# Editing a nanobody against an acylglycerol kinase family protein from Lactobacillales

Target sequence (possibly a single domain of the protein): MKKALLVVNPSSGGEQAQEYEKLAHQKLTTMFDEVVVLHTKKSGDAKNFTREAAVDRYHSVFVMGGDGTVNEGINGIAEQAHRPNFGFIPLGTVND

Starting nanobody: EVQLVESGGGLVQPGGSLRLSCAASGSDFSTKGMAWYRQAPGKGRELVAGIINSGYTLYADSVKGRFTISRDNAKNTLYLQMNSLRPEDTAVYYCAFGSLLRLVVGGNVYWGQGTLVTVSS

Computed backbone of the complex, before any changes:
């Protein structure tokens, strides 16, 4: 079973962020058997989320957010023996 | 062995409040997440709210702004403050523990017999 985590920093996406998140979620559900979406609320959340995905042996993790969120996401899986594939989803690129 | 005992349920009028408690024992709950689930008559069990040791919380959309999850690590007790209750909140409420992702997908190991909340005029 292929599982994916989508980590979203909702405060970095501007007024279009909810639309882009919905499109990203929809695309991911066509590629994976299970997709979990989590929103960050404070520094450290993205690192904790992607670390948990690595421990639970997720196939892939994706991040929608600014550079800080992306760096946290990478750092969470970098510490793990089992590392999910990592993807960055820039705002405005999900449409196509 | 992990043991979770829920309490605080009852009959309440719409618009009322209840506070649920879950006494936990048998593990170090300060290092893992805990959650409340509920099961309405004739429906599947759903996640209501979760909290992990970092302080991160999440809520089902249907309860955001009305329910507050919290925990007291010194007492190993999880709480759910339920305000502005509605008839659709009627359900048996269950306590659970696990990693955040397992709590989100319902991969919990244990919950007790639950505590019944009835919201009715």
């Amino acid at each position: 079973m292929k599982k994916a985590l989508l980590v979203v920093n909702p405060s970095s996406g501007g007024e279009q962020a909810q639309e882009y998140e919905k499109l990203a979620h929809q695309k991911l559900t066509t590629m994976f058997d299970e997709v979990v979406v989590l929103h960050t609320k404070k520094s450290g959340d993205a690192k904790n989320f992607t670390r948990e995905a690595a421990v639970d042996r997720y196939h892939s993790v994706f991040v929608m957010g600014g550079d800080g969120t992306v760096n946290e996401g990478i750092n969470g899986i970098a510490e793990q023996a089992h590392r999910p594939n990592f993807g960055f989803i820039p705002l405005g690129t999900v449409n196509d | 062995e992990v043991q979770l005992v829920e309490s605080g349920g009852g009959l309440v009028q719409p618009g009322g409040s209840l506070r649920l408690s879950c006494a936990a024992s048998g593990s170090d709950f300060s290092t893992k997440g805990m959650a409340w689930y509920r099961q309405a008559p004739g429906k599947g069990r759903e996640l209501v709210a979760g909290i992990i040791n970092s302080g991160y919380t999440l809520y089902a959309d249907s309860v955001k702004g009305r329910f507050t999850i919290s925990r007291d690590n010194a007492k190993n007790t999880l709480y759910l403050q339920m305000n502005s209750l509605r008839p659709e909140d009627t359900a048996v409420y269950y306590c659970a523990f696990g990693s955040l992702l397992r709590l989100v997908v319902g991969g919990n190991v244990y919950w007790g017999q639950g505590t019944l909340v009835t919201v009715s005029s």

The site on this acylglycerol kinase family protein combined strand residues (Leu5, Glu34, Val36, Leu38, His39), helix residues (Asp45, Asn48, Phe49, Glu52, Ala53, Asp56) and loop residues (Lys41, Lys42, Tyr58). Numbering runs sequentially along each chain and does not follow an antibody scheme.

The starting nanobody engaged the site with two loops. In CDR2, Ser54, Tyr56 and Thr57 formed hydrogen bonds with the target's Lys42, His39 and Lys41, respectively. In CDR3, Leu100 and Leu101 lay against the target helix, Ser99 and Arg102 reached target Asp56, and Val105 rested on target Glu34.

All structures here were computed, so every effect on binding is a prediction and not a measurement. Each variant was compared with the template, the best design up to that point.

## 1. Asn108 to Asp

Changing Asn108 to Asp in CDR3 was predicted to strengthen binding, and the variant became the template. Neither residue kept a steady contact with the target. The edit added a negative charge with almost no change in shape, but the contacts did not explain the gain.

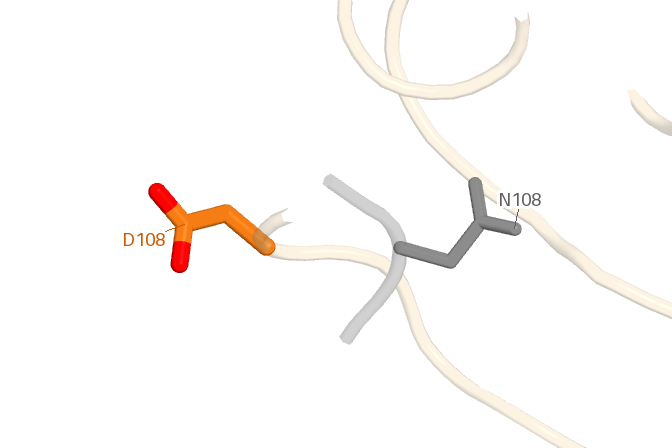
Asn108 to Asp, with the old binder laid onto the new pose and no target residue near enough to draw; close-ups show the old side chain in gray, the new one in orange and target residues in blue. Only one of the repeated predictions is pictured each time, with dashes for its possible hydrogen bonds; the text counts only contacts that most of the models share.

## 2. Tyr56 to Trp

The CDR2 edit Tyr56 to Trp was predicted to be neutral, so the template kept Tyr. The tyrosine had hydrogen-bonded to the backbone of target His39 and lain against Lys41, Asp45 and Phe49. Tryptophan preserved most of this but exchanged Asp45 for Leu38, while the binder's Leu100 gained contact with target Glu52. The exchange appeared to be an even one in this template.

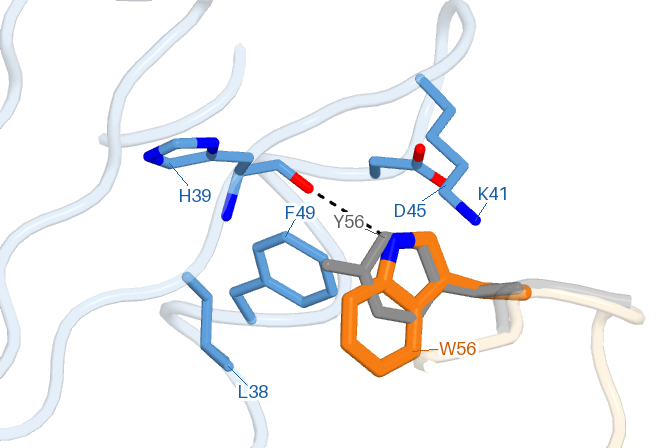
Tyr56 to Trp, with target Leu38, His39, Lys41, Asp45 and Phe49.

## 3. Arg102 to Ser

With Arg102 edited to Ser in CDR3, the modelled interface deteriorated, and the edit was dropped. Arginine had formed a salt bridge with target Asp56, which the short serine only grazed. Losing a positive partner for this acidic end of the helix may have contributed, although the edit also changed the side chain's size and hydrogen-bonding reach.

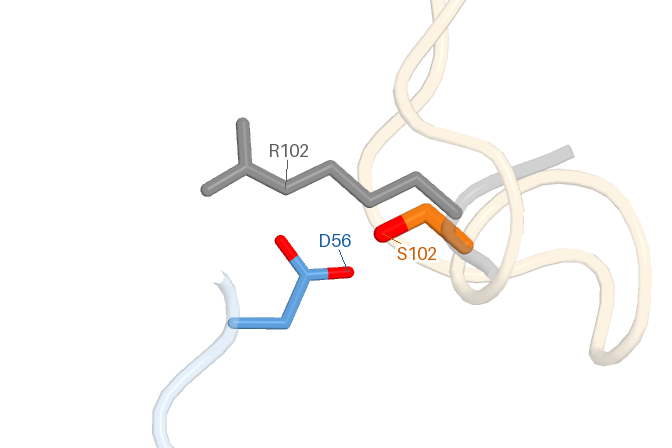
Arg102 to Ser, beside target Asp56.

## 4. Val105 to Thr

Val105 to Thr, in CDR3, was expected to help and was carried forward. Valine had pressed against target Glu34, whereas threonine made only glancing contact with Glu34, Val36 and Tyr58. Threonine has nearly the shape of valine, with a hydroxyl in place of one methyl group. A more polar residue plausibly suited the neighbouring carboxylate, though no new hydrogen bond appeared.

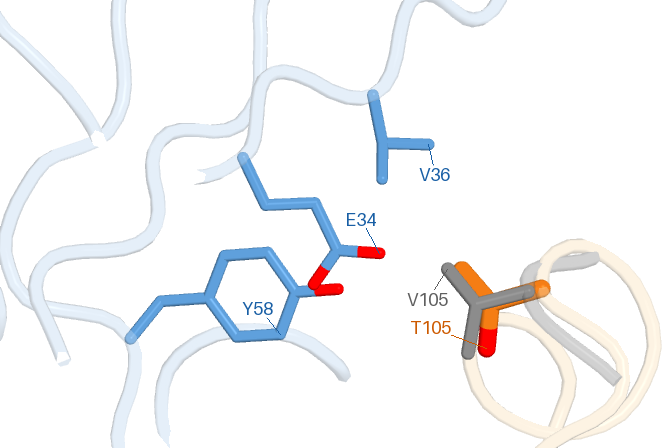
Val105 to Thr, with target Glu34, Val36 and Tyr58.

## 5. Val104 to Leu

Editing Val104 to Leu in CDR3 was predicted to weaken binding, and valine stayed. It had only brushed Val36 and Leu38 on the target strand, while the longer leucine settled against Leu38. Closer hydrophobic contact would ordinarily look favorable, so the contacts left this result unexplained.

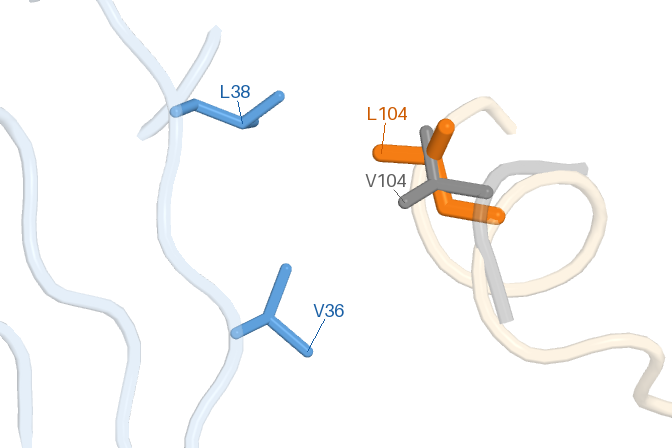
Val104 to Leu, with target Val36 and Leu38.

## 6. Leu100 to Phe

The CDR3 edit Leu100 to Phe was predicted to be strongly deleterious and was discarded. In the template, leucine fitted against target Leu38, Phe49 and Glu52, spanning strand and helix. Phenylalanine lost Phe49 and barely reached the other two. Since both side chains are hydrophobic, shape was the likely problem: a broad, rigid ring may not settle where a branched aliphatic chain does.

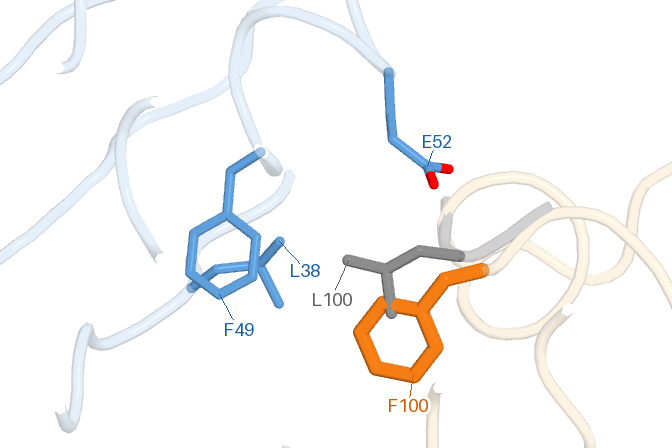
Leu100 to Phe, with target Leu38, Phe49 and Glu52.

## 7. Ser99 to Tyr

Ser99 to Tyr, in CDR3, was expected to hurt, leaving the template unchanged. Serine's hydrogen bond to target Asp56 gave way to packing of the tyrosine against target Val55. Over in CDR2, Ser54 also lost its backbone hydrogen bond to target Lys42, suggesting that the bulky ring had shifted how the nanobody sat.

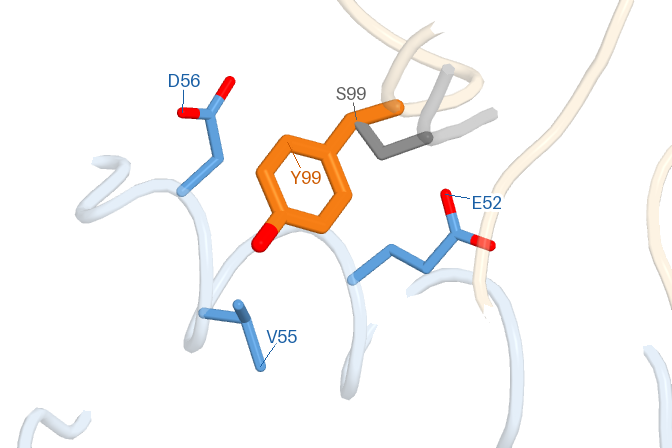
Ser99 to Tyr, with target Glu52, Val55 and Asp56.

## 8. Gly55 to Arg

After the CDR2 edit Gly55 to Arg, the modelled interface deteriorated, so glycine was retained. Glycine had made only faint contact with target Lys42. Arginine gained a hydrogen bond to the backbone of target Ser43 but brought its positive charge close to Lys42, and the binder's Ser54 lost its backbone bond to that lysine. Charge repulsion, perhaps with the loss of glycine's backbone freedom, probably outweighed the new bond.

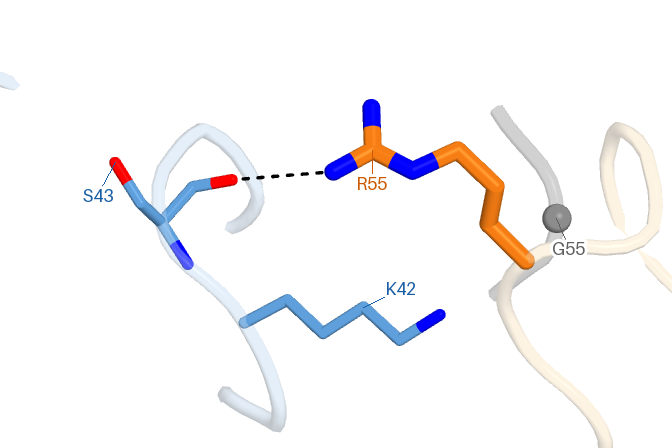
Gly55 to Arg, with target Lys42 and Ser43.

## 9. Tyr56 to Asn

Changing Tyr56 to Asn was predicted to weaken binding severely, and the variant was set aside. Tyrosine had bonded to the backbone of target His39 while covering Lys41, Asp45 and Phe49. With asparagine, the nanobody could not be placed reliably on the target. A small amide presumably lacked both the reach and the packing surface of an aromatic ring.

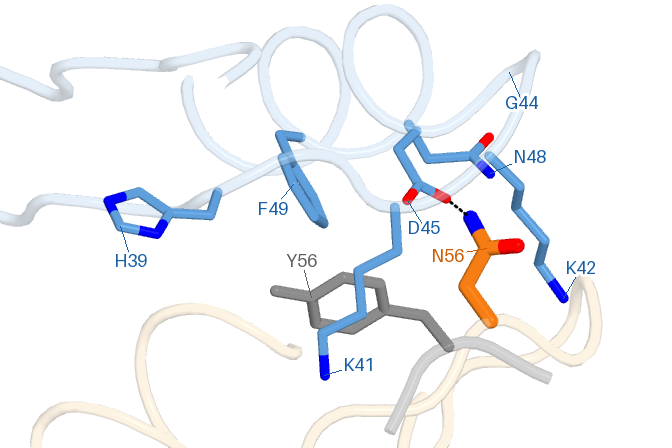
Tyr56 to Asn, with target residues including His39, Lys41, Asp45 and Phe49.

## 10. Thr105 to Trp

Thr105 to Trp was expected to hurt badly and was not kept. Threonine had sat lightly beside target Glu34, Val36 and Tyr58, whereas the tryptophan variant had no dependable binding pose from which to read contacts. Both valine and threonine had been accommodated here, so the indole may simply have been too large.

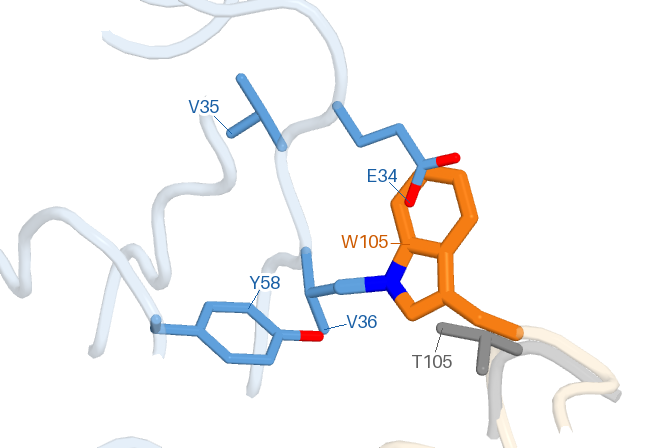
Thr105 to Trp, with target Glu34, Val35, Val36 and Tyr58.

## 11. Arg102 to Asn

The edit Arg102 to Asn left predicted binding about the same, and the template kept arginine. The salt bridge to target Asp56 dwindled to a slight touch, and the binder's Ser54 lost its backbone hydrogen bond to target Lys42. Neither interaction therefore seemed indispensable. Serine had also given up the salt bridge yet fared worse, a difference that the contacts did not account for.

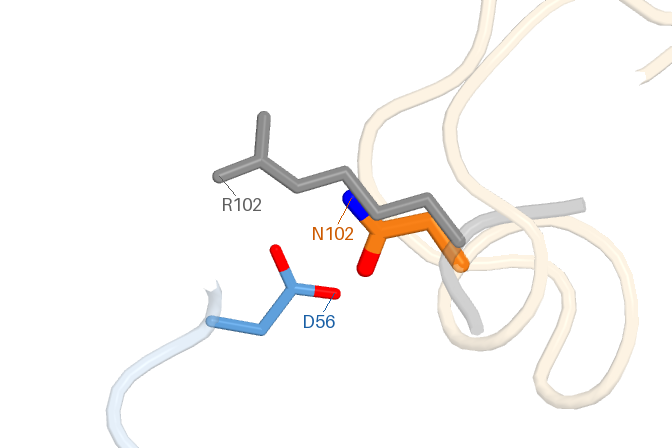
Arg102 to Asn, beside target Asp56.

## 12. Tyr56 to Trp

When Tyr56 to Trp was applied to the template that now carried Thr105, the modelled interface improved, and the edit was adopted. As before, tryptophan kept the hydrogen bond to the backbone of target His39 and the packing against Lys41 and Phe49, trading Asp45 for Leu38. This time the binder's Val104 also closed onto target Leu38.

The larger ring may have helped CDR2 and CDR3 cover the hydrophobic patch together. Only position 105 distinguished this variant from the neutral variant 2, so the benefit may depend on context, though the contacts did not show how.

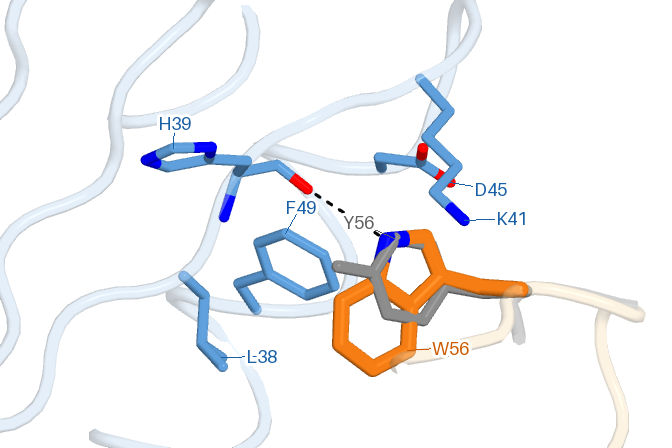
Tyr56 to Trp, with target Leu38, His39, Lys41, Asp45 and Phe49.

## 13. Leu101 to Ala

In CDR3, Leu101 to Ala was predicted to be highly deleterious, and leucine remained. It had nestled against Glu52 and Ala53 of the target helix and against target Tyr58. No trustworthy pose emerged for the alanine variant. A lone methyl group probably left unfilled much of the space that leucine had occupied.

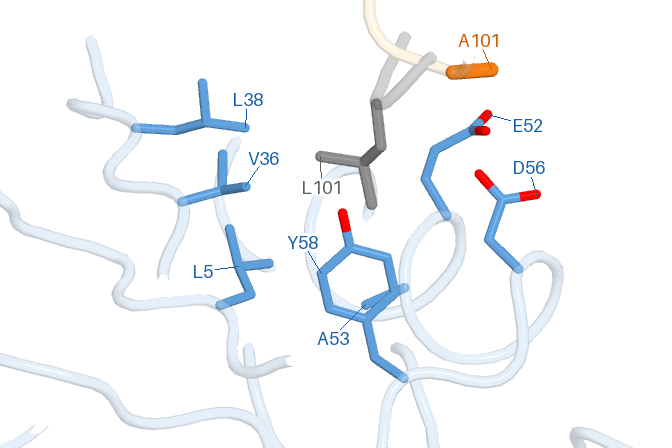
Leu101 to Ala, with the variant laid onto the earlier design's pose, among target residues including Glu52, Ala53 and Tyr58.

## 14. Leu101 to Ile

Editing Leu101 to Ile was predicted to weaken binding sharply, and the template stood. The model became too uncertain to show whether any of leucine's contacts with target Glu52, Ala53 and Tyr58 survived. Isoleucine matches leucine in size and is similarly hydrophobic, but branches closer to the backbone. The position thus appeared to need a particular shape as well as nonpolar bulk.

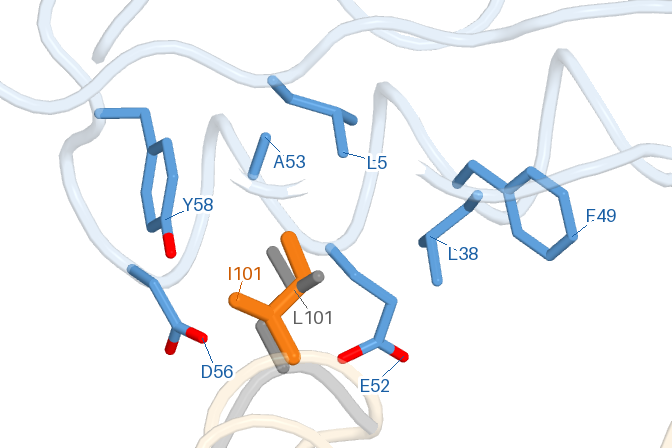
Leu101 to Ile, with target Leu5, Leu38, Phe49, Glu52, Ala53, Asp56 and Tyr58.

## 15. Leu101 to Asn

Leu101 to Asn was expected to hurt greatly and was rejected. Where leucine had rested on target Glu52, Ala53 and Tyr58, asparagine yielded no reliable arrangement of the complex. It branches at the same carbon as leucine, but its polar amide is costly to bury without hydrogen-bond partners. Together, the edits at this position suggested that size, branching and hydrophobicity all mattered.

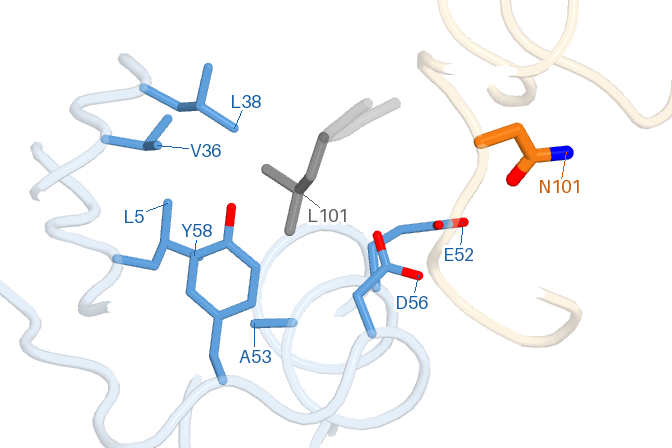
Leu101 to Asn, with the variant laid onto the earlier design's pose, among target residues including Glu52, Ala53 and Tyr58.

## 16. Ser54 to Thr

The CDR2 edit Ser54 to Thr was predicted to be beneficial and entered the template. Both residues made the same backbone hydrogen bond to target Lys42, so no new contact accounted for the gain. Threonine's extra methyl group restricts local conformation and may have steadied the loop.

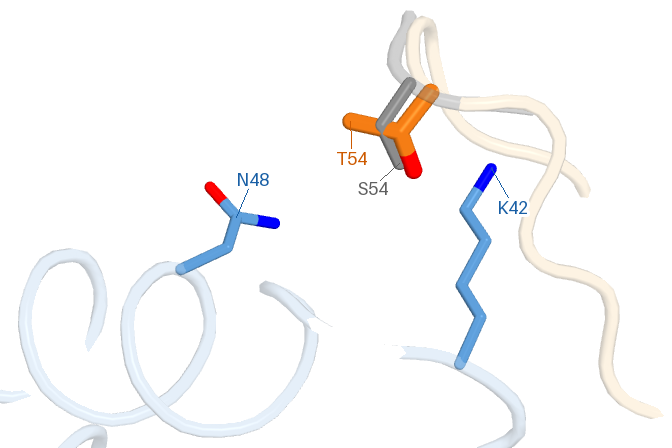
Ser54 to Thr, with target Lys42 and Asn48.

## The final design and what the target wants

Variant 16 was the best design overall, combining Ser54 to Thr, Tyr56 to Trp, Val105 to Thr and Asn108 to Asp. Its interface was modelled with confidence, and it was predicted to bind far better than the starting nanobody.

Final sequence: EVQLVESGGGLVQPGGSLRLSCAASGSDFSTKGMAWYRQAPGKGRELVAGIINTGWTLYADSVKGRFTISRDNAKNTLYLQMNSLRPEDTAVYYCAFGSLLRLVTGGDVYWGQGTLVTVSS

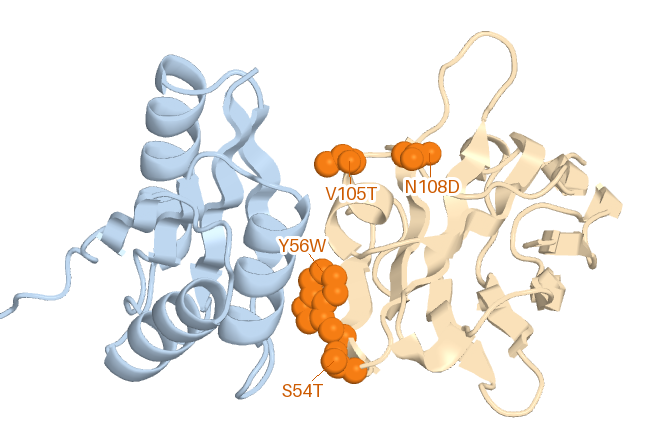
The whole final complex, with the target in pale blue, the binder in pale orange and the side chains that differ from the start as orange spheres.

The predictions favor an interface carried by binder positions 56, 100 and 101. Position 56 wants a large aromatic residue that can lie against target Lys41 and Phe49 while hydrogen-bonding to the His39 backbone, with tryptophan preferred once Thr105 is present. Positions 100 and 101 both want leucine, the first against target Leu38, Phe49 and Glu52, the second against Glu52, Ala53 and Tyr58.

Around this core, the favored design holds the target's Lys41 and Lys42 through hydrogen bonds from Thr57 and Thr54. Its Arg102 pairs with target Asp56, although asparagine served about as well. The models also prefer a compact valine at 104, a small polar threonine at 105 and, for no evident reason, aspartate at 108.

The predictions argue against added bulk at binder positions 99, 104 and 105, serine at 102, and arginine at 55 beside target Lys42. Along with tryptophan at 105, the largest expected losses came from disturbing the core: asparagine at 56, phenylalanine at 100, or any tested replacement of Leu101, even isoleucine.